# Minibinder replacements against Synechocystis TsaE

The target is TsaE from Synechocystis, a protein involved in making the tRNA modification threonylcarbamoyladenosine. The site is an exposed β-strand, flanked by loops and a helical stretch bearing aromatic, aliphatic and acidic side chains.

Target sequence: MNENSMEFFLPDLNATDQWGQQLAQQLPLGTIILLQGDLGAGKTSLVQGLGRGLGITGEIVSPTFTIVNEYREGKMPLYHLDLYRLNTLEVEYLYPEQYWQGEDFPLGITAVEWPERLPQLPSQYLQIQLCHQGEGRSIALTAQDWAMDLKELLPPS

Starting minibinder, 91 residues: MIKIYLRTIEIEVEGDNDVKVLGAYWFRLEGGLILILILKINKDVAVVMVIAGKSFKELEENIKEQVREVLKSYGKRVIAIEVEFDGRNEQ

A model of the two together, with the target as the first chain:
């Protein structure tokens, strides 16, 4: 079991969006991103950046009432989950594991908001915690059993 | 105990309409019903919704309300939503 962690600061939502675009260029097929943070911390803006970096030109809409938004336009699929409204049993019926098993769904990037609602965490993931800090946010980046060097994911200084 | 599958959800949208129901599956839970609804919004986007209700009537009302809200977020104006439950004869 490998654990890596790093912390850094993003000064505004534009920087958050730009970092998302960078991640889309660097993250391998099958990456699971767990997004933690309070409402308004920038989770959706980061996913919008991811989508832009994957070449998605259509709207990436906040999943306020949807649970999963599946985007197939870009260079790989983007599966955006927001589990805020579900309890653990409802998440079990949703079966989110289908998006990273590589069986019925093509592998892509899976971004999960409110991952605390998952009944069981995946064995490999990238965790991104966003916390408000003035006009920006602090980012805590943690990897679980994951091969990439986290330093490569840092935004440019 | 009877499993009922939602057979038909028909959604009429104003203008050009790519919206399609790709799947609709419901389950009886303790205290109510849950529907997993899969919608194709357009050629590139699909969504999965989880909708709950204490009864078939409440589930139908929640389907209509929540589907309308989701479709509105994608710029789709819903004209009508018709729901028909498969297995209406729970005998």
């Amino acid at each position: 079991m490998n654990e890596n962690s790093m912390e850094f600061f993003l000064p505004d939502l534009n920087a958050t969006d730009q970092w998302g675009q960078q991640l889309a260029q660097q993250l391998p097929l099958g990456t699971i991103i767990l997004l933690q943070g309070d409402l308004g911390a920038g989770k959706t803006s980061l996913v919008q950046g991811l989508g832009r970096g994957l070449g998605i030109t259509g709207e990436i809409v906040s999943p306020t009432f949807t649970i999963v938004n599946e985007y197939r336009e870009g260079k790989m699929p983007l599966y955006h989950l927001d589990l805020y409204r579900l309890n653990t049993l409802e998440v079990e019926y949703l079966y989110p594991e289908q998006y990273w098993q590589g069986e019925d769904f093509p592998l892509g990037i899976t971004a999960v908001e409110w991952p605390e609602r998952l009944p069981q965490l995946p064995s490999q993931y990238l965790q991104i915690q966003l916390c408000h800090q003035g006009e920006g946010r602090s980012i805590a980046l943690t990897a679980q059993d994951w091969a990439m060097d986290l330093k490569e994911l840092l935004p440019p200084s | 105990m009877i499993k009922i599958y939602l057979r038909t959800i028909e959604i009429e949208v104003e203008g050009d309409n790519d919206v399609k129901v790709l799947g609709a599956y419901w389950f009886r839970l303790e205290g109510g019903l849950i529907l997993i609804l899969i919608l194709k919004i357009n050629k590139d986007v699909a969504v999965v919704m989880v909708i709950a209700g204490k009864s078939f009537k409440e589930l139908e009302e929640n389907i209509k309300e929540q589907v309308r809200e989701v479709l509105k977020s994608y710029g789709k104006r819903v004209i009508a939503i018709e729901v028909e439950f498969d297995g209406r004869n729970e005998q």

All structures and binding effects described here are computed, not measured.

In the starting design, binder strand 4 pairs with the target strand through backbone hydrogen bonds to Ile67, Val68 and Glu70. Binder strands 2 and 3 cover target Tyr93, while helix 1 lies against target Phe65 and Thr66. Each design is made from, and compared with, the best one so far, called the working design. Replacements are always in the binder.

## Asp44→Arg

The model suggests that Asp44→Arg leaves affinity far lower than before. Binder Asp44, in the loop before strand 4, makes a backbone hydrogen bond with target Arg72 and sits near the like charge of target Glu73. Arginine forms a salt bridge with that glutamate and a hydrogen bond to target Thr57, but the backbone bond disappears, as does binder Val47's contact with target Asn69. Backbone pairing may matter more here than matching charges.

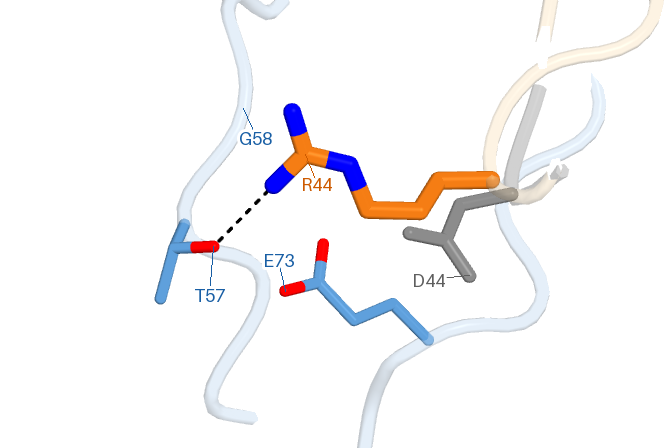
Asp44→Arg, with the old side chain in gray, the new one in orange, and target Thr57, Gly58 and Glu73 in blue. Throughout, dashed lines are the polar contacts of just the one model drawn; the description keeps to bonds found in a majority of the models.

## Val47→Ser + Glu69→Asp

With Val47→Ser + Glu69→Asp installed, the design is predicted to be a far inferior binder. Beforehand, binder Val47 on strand 4 rests against target Thr66 and Asn69, and binder Glu69 on helix 1 against target Phe65. Both new side chains offer less nonpolar surface, but the variant cannot be placed reliably on the target, and neither replacement can be singled out.

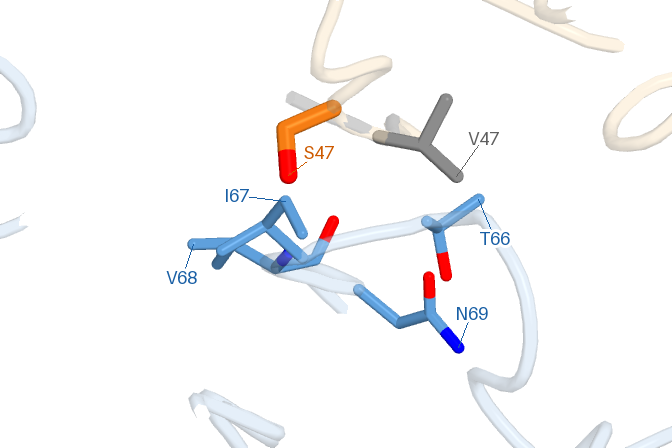
Val47→Ser laid onto the working design's pose, with target Thr66, Ile67, Val68 and Asn69.

## Met49→Tyr + Tyr74→Met

The computed affinity for Met49→Tyr + Tyr74→Met shows a steep decline from the working design. Binder Met49 on strand 4 originally touches target Thr66, while binder Tyr74 on helix 1 contacts target Val61 and hydrogen-bonds to target Asn69. The pair adds a rigid ring to the strand and removes one from the helix. Either could disturb the fit, but no trustworthy complex emerges to show how.

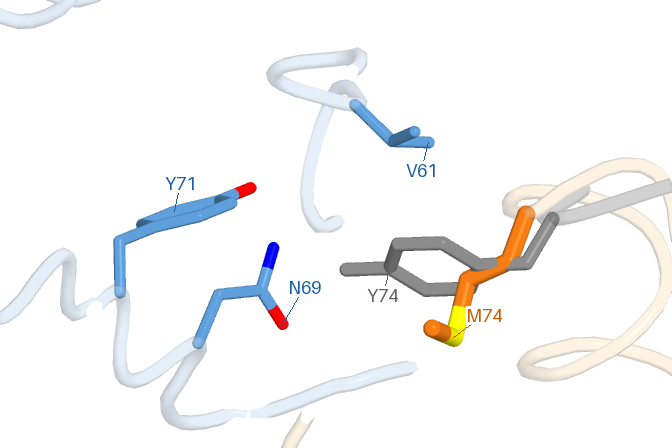
Tyr74→Met laid onto the working design's pose, with target Val61, Asn69 and Tyr71.

## Leu6→Pro

Leu6→Pro is expected to render the binder less potent at binding TsaE. Neither residue makes a stable target contact from this strand 1 position. Proline lacks an amide hydrogen and constrains the backbone, so the cost plausibly arises within the binder's own sheet.

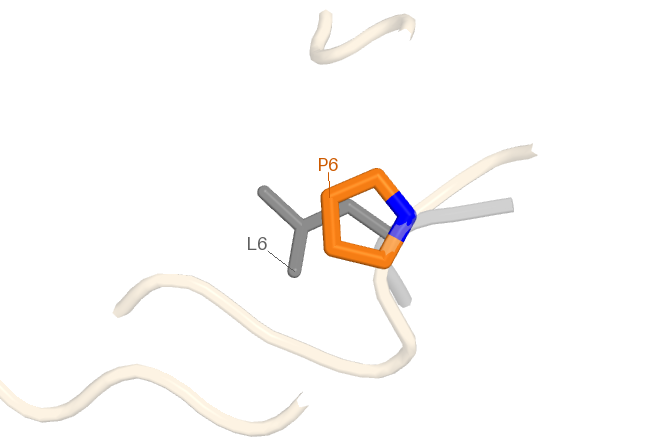
Leu6→Pro, with no target residue near enough to draw.

## Glu69→Leu

All told, the Glu69→Leu variant is predicted to bind about as strongly as the working design. Binder Glu69 leans on target Phe65, whereas leucine finds no lasting partner despite being more hydrophobic. Losing that helix contact appears tolerable in this sequence, but the replacement is not kept.

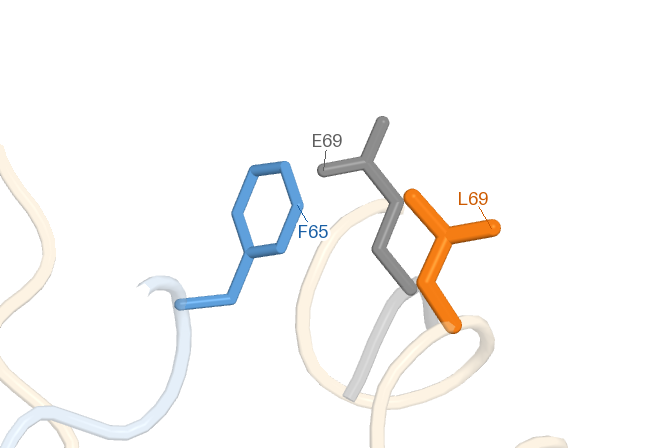
Glu69→Leu beside target Phe65.

## Val48→Met

Carrying Val48→Met, the binder is essentially unchanged in modelled binding. This strand 4 position keeps its backbone bonds with target Ile67 and Val68, and the longer side chain also reaches target Leu94. Binder Ala46 meanwhile stops packing against target Glu70, which may offset the gain. Valine stays.

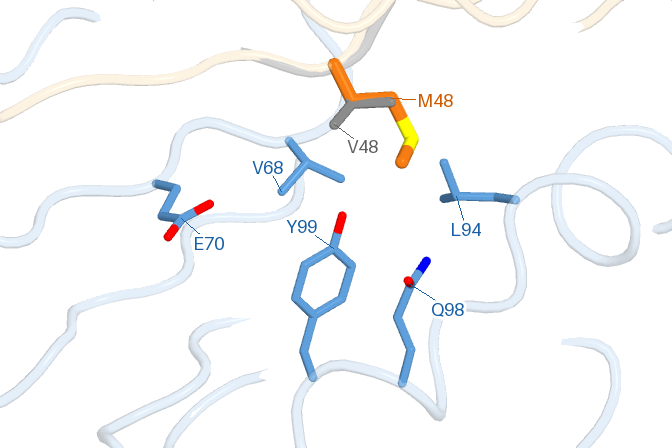
Val48→Met among target Val68, Glu70, Leu94, Gln98 and Tyr99.

## Gln66→Tyr

The model suggests that Gln66→Tyr leaves affinity about where it was. Both side chains only graze target Arg85 from helix 1, so the ring seems to find little extra surface to cover. The starting sequence remains the working design.

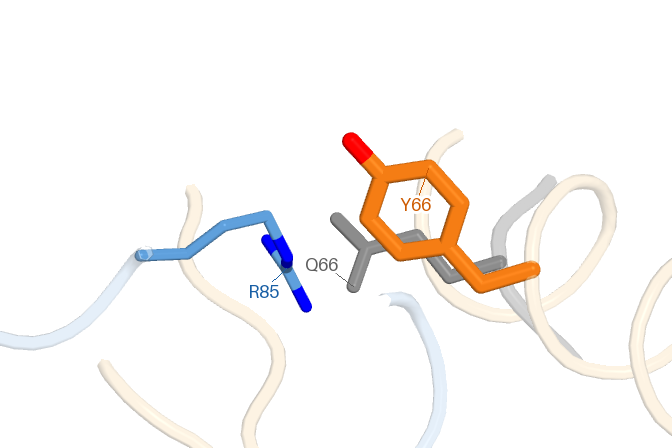
Gln66→Tyr near target Arg85.

## Arg7→Ala

With Arg7→Ala installed, the design is predicted to be a far superior binder, and it becomes the working design. Neither side chain holds a target contact from strand 1. Elsewhere, binder Leu29 gains packing against target Leu89, and binder Tyr74 meets target Pro63 while losing its hydrogen bond to target Asn69. These shifts do not readily explain so large a change; an indirect effect on the binder's fold or seating is possible.

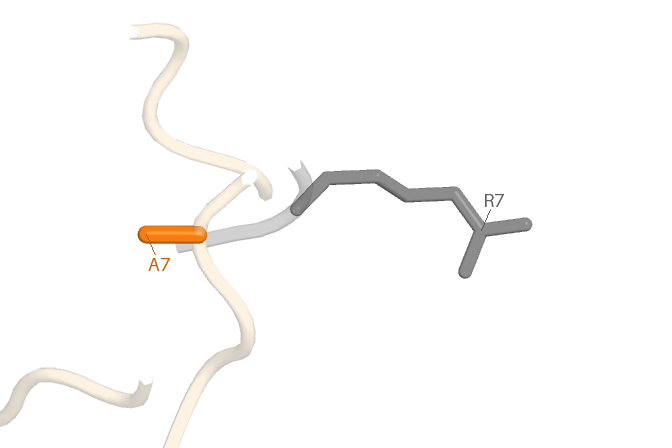
Arg7→Ala, with the old binder laid onto the new pose and no target residue near enough to draw.

## Ile36→Phe

The computed affinity for Ile36→Phe is an improvement over the working design. From strand 3, isoleucine reaches only target Tyr93, whereas phenylalanine contacts target Ile67, Leu86, Tyr93 and Leu94. The ring appears to fill a hydrophobic hollow between the target's strand and helical stretch. Binder Leu29 also gains contact with target Glu90, binder Val48 packs against target Ile67, and binder Val50 forms a backbone hydrogen bond with target Phe65. The replacement is carried forward.

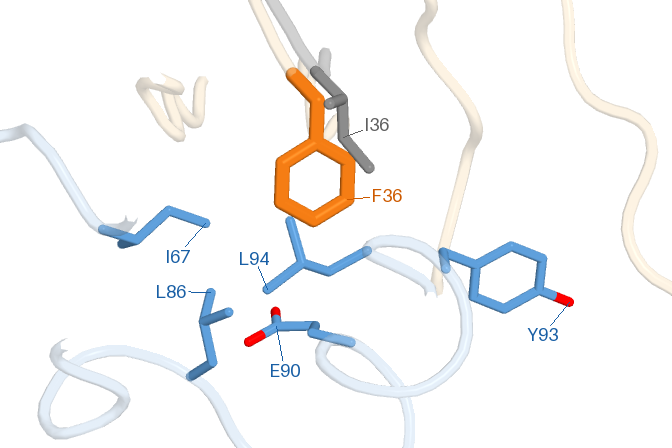
Ile36→Phe among target Ile67, Leu86, Glu90, Tyr93 and Leu94.

## Gln66→Glu

Gln66→Glu is expected to leave the binder about equally potent at binding TsaE. Binder Gln66 now lies against target Phe65, and the similarly shaped glutamate does the same. Binder Val50 loses its backbone bond with target Phe65, and binder Tyr74 its contact with target Val61, apparently at little cost. Glutamine is retained.

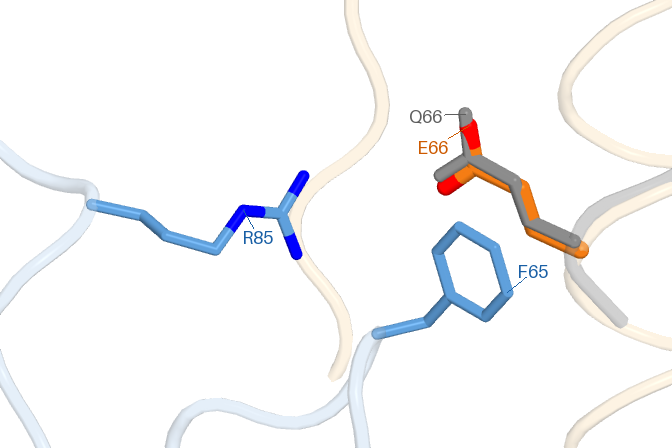
Gln66→Glu with target Phe65 and Arg85.

## Asp44→Arg + Met49→Leu

All told, the Asp44→Arg + Met49→Leu variant is predicted to bind far more weakly, and its placement is uncertain. In the working design, binder Asp44 pairs with the backbone of target Arg72, while binder Met49 only brushes target Phe65 and Thr66. Arginine is the likelier cause given its earlier result alone, though leucine's share is unknown.

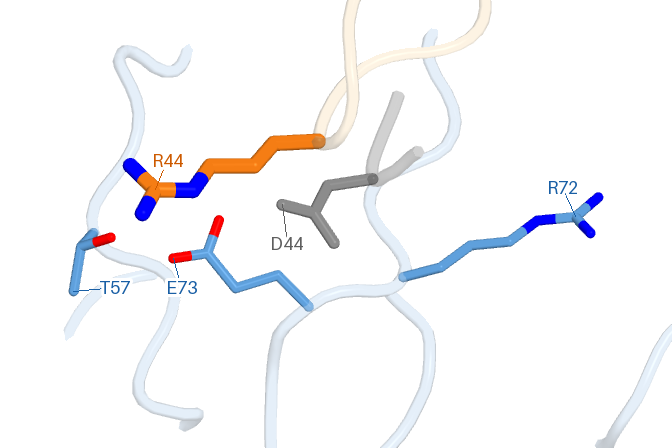
Asp44→Arg with target Thr57, Arg72 and Glu73.

## Tyr25→Ile + Asp44→Asn

Carrying Tyr25→Ile + Asp44→Asn, the binder is impaired in modelled binding. Binder Tyr25 on strand 2 hydrogen-bonds to the backbone of target Tyr93, which an isoleucine side chain cannot do. The binder shifts, and its residue 44 leaves target Arg72 and Glu73 for target Tyr71 and the backbone of Glu59.

New contacts include a salt bridge from binder Lys43 to target Glu73, but binder Ile4, Leu29 and Phe36 lose touch with target Tyr93, Glu90 and Ile67, respectively. This design alone cannot separate the two replacements, and neither is kept.

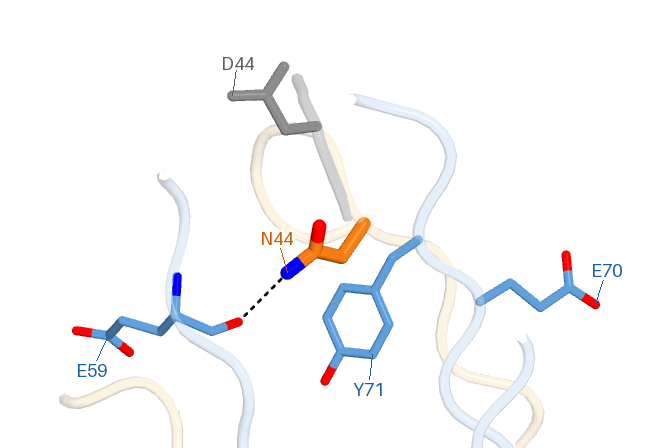
Asp44→Asn, with the old binder laid onto the new pose, near target Glu59, Glu70 and Tyr71.

## Asp44→Asn + Val45→Leu

The model suggests that Asp44→Asn + Val45→Leu leaves affinity roughly as before. Asparagine preserves the backbone bond with target Arg72, and leucine on strand 4 takes over valine's contact with target Tyr71. The backbone bond between binder Val50 and target Phe65 drops out, again with no evident penalty. The working design stands.

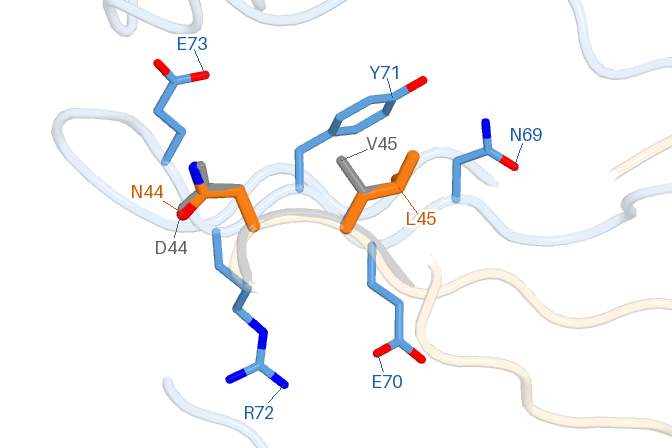
Asp44→Asn + Val45→Leu alongside target Asn69 through Glu73.

## Glu69→Leu, with Ala7 and Phe36 present

Glu69→Leu is now expected to render the binder far less potent at binding TsaE. Binder Glu69 still contacts target Phe65 in the working design, but the leucine variant yields no dependable complex. The contacts do not explain the difference from its earlier neutral result. A replacement tolerated in one sequence need not be tolerated in a close relative.

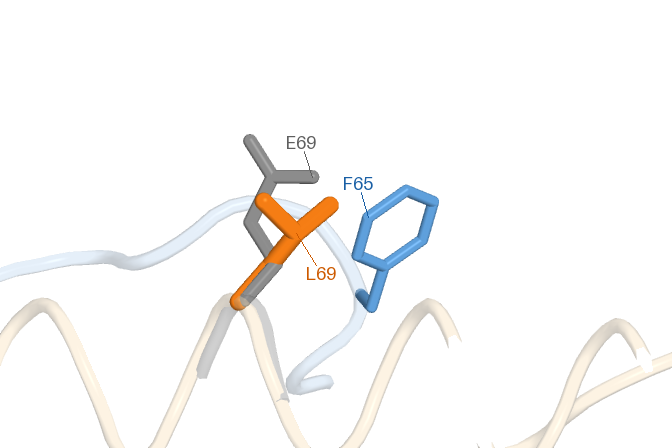
Glu69→Leu laid onto the working design's pose, beside target Phe65.

## Ile38→Arg + Val50→Tyr

All told, the Ile38→Arg + Val50→Tyr variant is predicted to bind more strongly, and both replacements join the working design. Binder Ile38 on strand 3 has no consistent target contact. The longer arginine forms a salt bridge with target Glu70 and lies against target Phe105, although it also approaches the like charge of target Arg72.

On strand 4, binder Tyr50 keeps valine's contacts with target Ile67 and Leu86 and adds packing and a hydrogen bond with target Glu90. Its backbone bonds to target Arg85 instead of Phe65. A ring with a polar tip plausibly suits this border between nonpolar and charged surface, but the credit belongs to the pair.

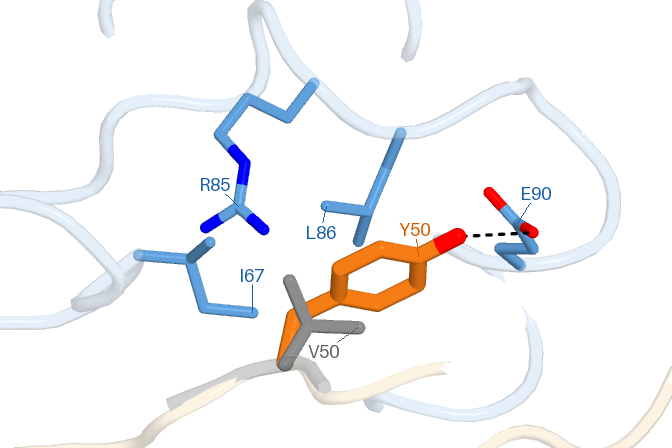
Val50→Tyr with target Ile67, Arg85, Leu86 and Glu90.

## Asp44→Asn

Carrying Asp44→Asn alone, the binder is about unchanged in predicted binding, so aspartate stays. Asparagine keeps the backbone bond with target Arg72 and the packing against target Glu73 while removing the like-charge pairing, which suggests that this repulsion is minor. It also points to Tyr25→Ile as the likelier problem in that earlier pair, although the surrounding sequence differs.

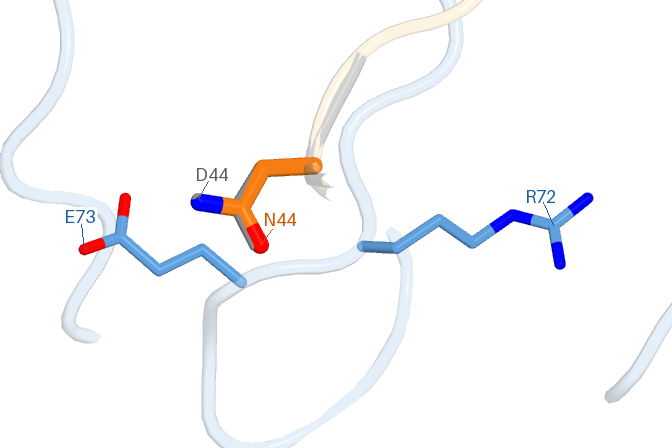
Asp44→Asn beside target Arg72 and Glu73.

## Phe36→Trp

The model suggests that Phe36→Trp leaves affinity lower than before. Phenylalanine nestles among target Ile67, Leu86, Tyr93 and Leu94, whereas tryptophan only skims the last of these. Binder Tyr25 loses its bond to target Tyr93, and binder Leu29 its contact with target Leu89. The larger ring is probably too bulky for the hollow and is not kept.

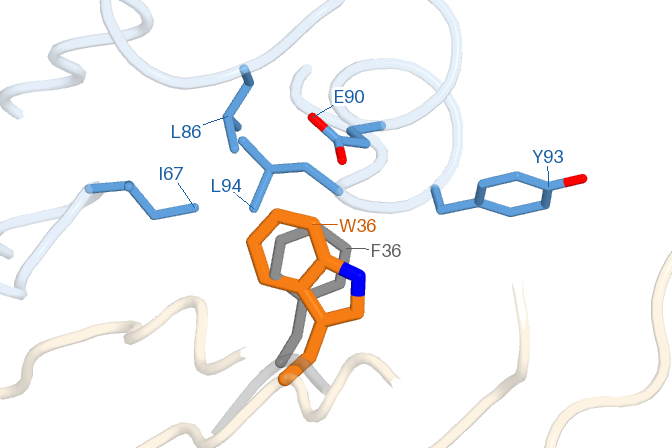
Phe36→Trp among target Ile67, Leu86, Glu90, Tyr93 and Leu94.

## Phe36→Arg

With Phe36→Arg installed, the design is predicted to be an inferior binder. Phenylalanine's packing gives way to glancing contacts with target Tyr93, Leu94 and Gln98, and binder Val48 no longer packs against target Ile67. Binder Tyr50 trades its hydrogen bond to the target Glu90 side chain for bonds to the backbone of target Glu90, Tyr93 and Leu94. A flexible, charged side chain seems poorly suited to this nonpolar hollow, and phenylalanine stays.

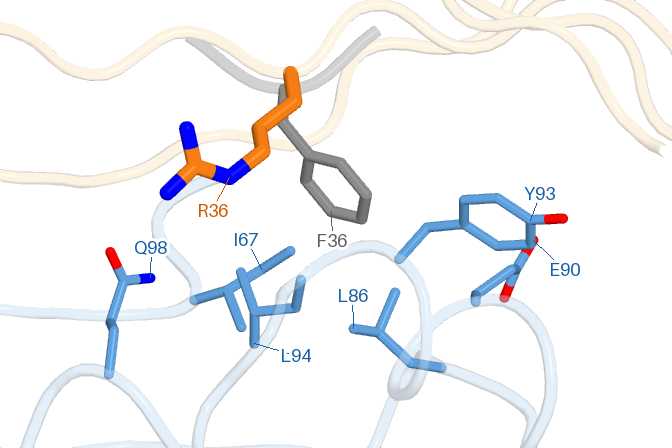
Phe36→Arg among target Ile67, Leu86, Glu90, Tyr93, Leu94 and Gln98.

## Arg7→Ala + Ile36→Phe + Ile38→Arg + Val50→Tyr

The best design overall carries these four replacements. It is predicted to bind far better than the start, and its interface is modelled with confidence.

Final sequence: MIKIYLATIEIEVEGDNDVKVLGAYWFRLEGGLILFLRLKINKDVAVVMYIAGKSFKELEENIKEQVREVLKSYGKRVIAIEVEFDGRNEQ

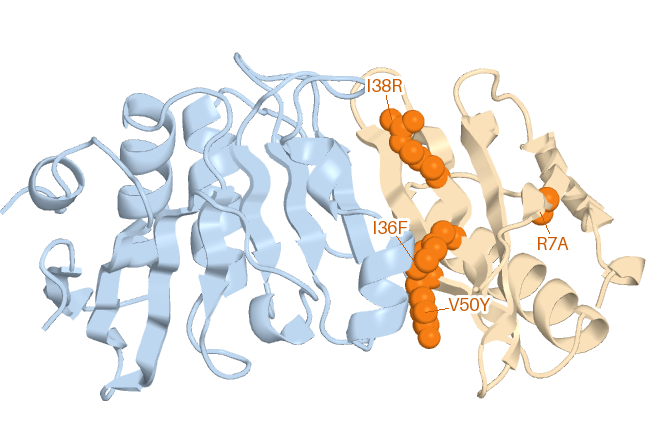
The final complex, with the target in pale blue, the binder in pale orange and side chains that differ from the start as orange spheres.

## What TsaE wants from a binder

The predictions favor a binder that extends the target's sheet, with backbone bonds from binder positions 44, 46 and 48 to target Arg72, Glu70, Val68 and Ile67. Aspartate or asparagine serves at 44, and valine or, in the starting sequence, methionine at 48. At binder position 36, phenylalanine fits the hydrophobic hollow better than isoleucine, tryptophan or arginine. Around it, binder Ile2, Ile4, Tyr25 and Phe27 engage target Tyr93, and binder Leu29 covers target Leu89 and Glu90. Binder Arg38 and Tyr50, favored as a pair, add polar contacts with target Glu70 and Glu90. Alanine is strongly preferred to arginine at binder position 7, despite making no direct contact.

The predictions argue against arginine at binder position 44, proline at 6 and, in the improved sequence, leucine at 69. They also suggest caution in replacing binder Tyr25, Val47, Met49 or Tyr74, although that evidence comes only from paired replacements.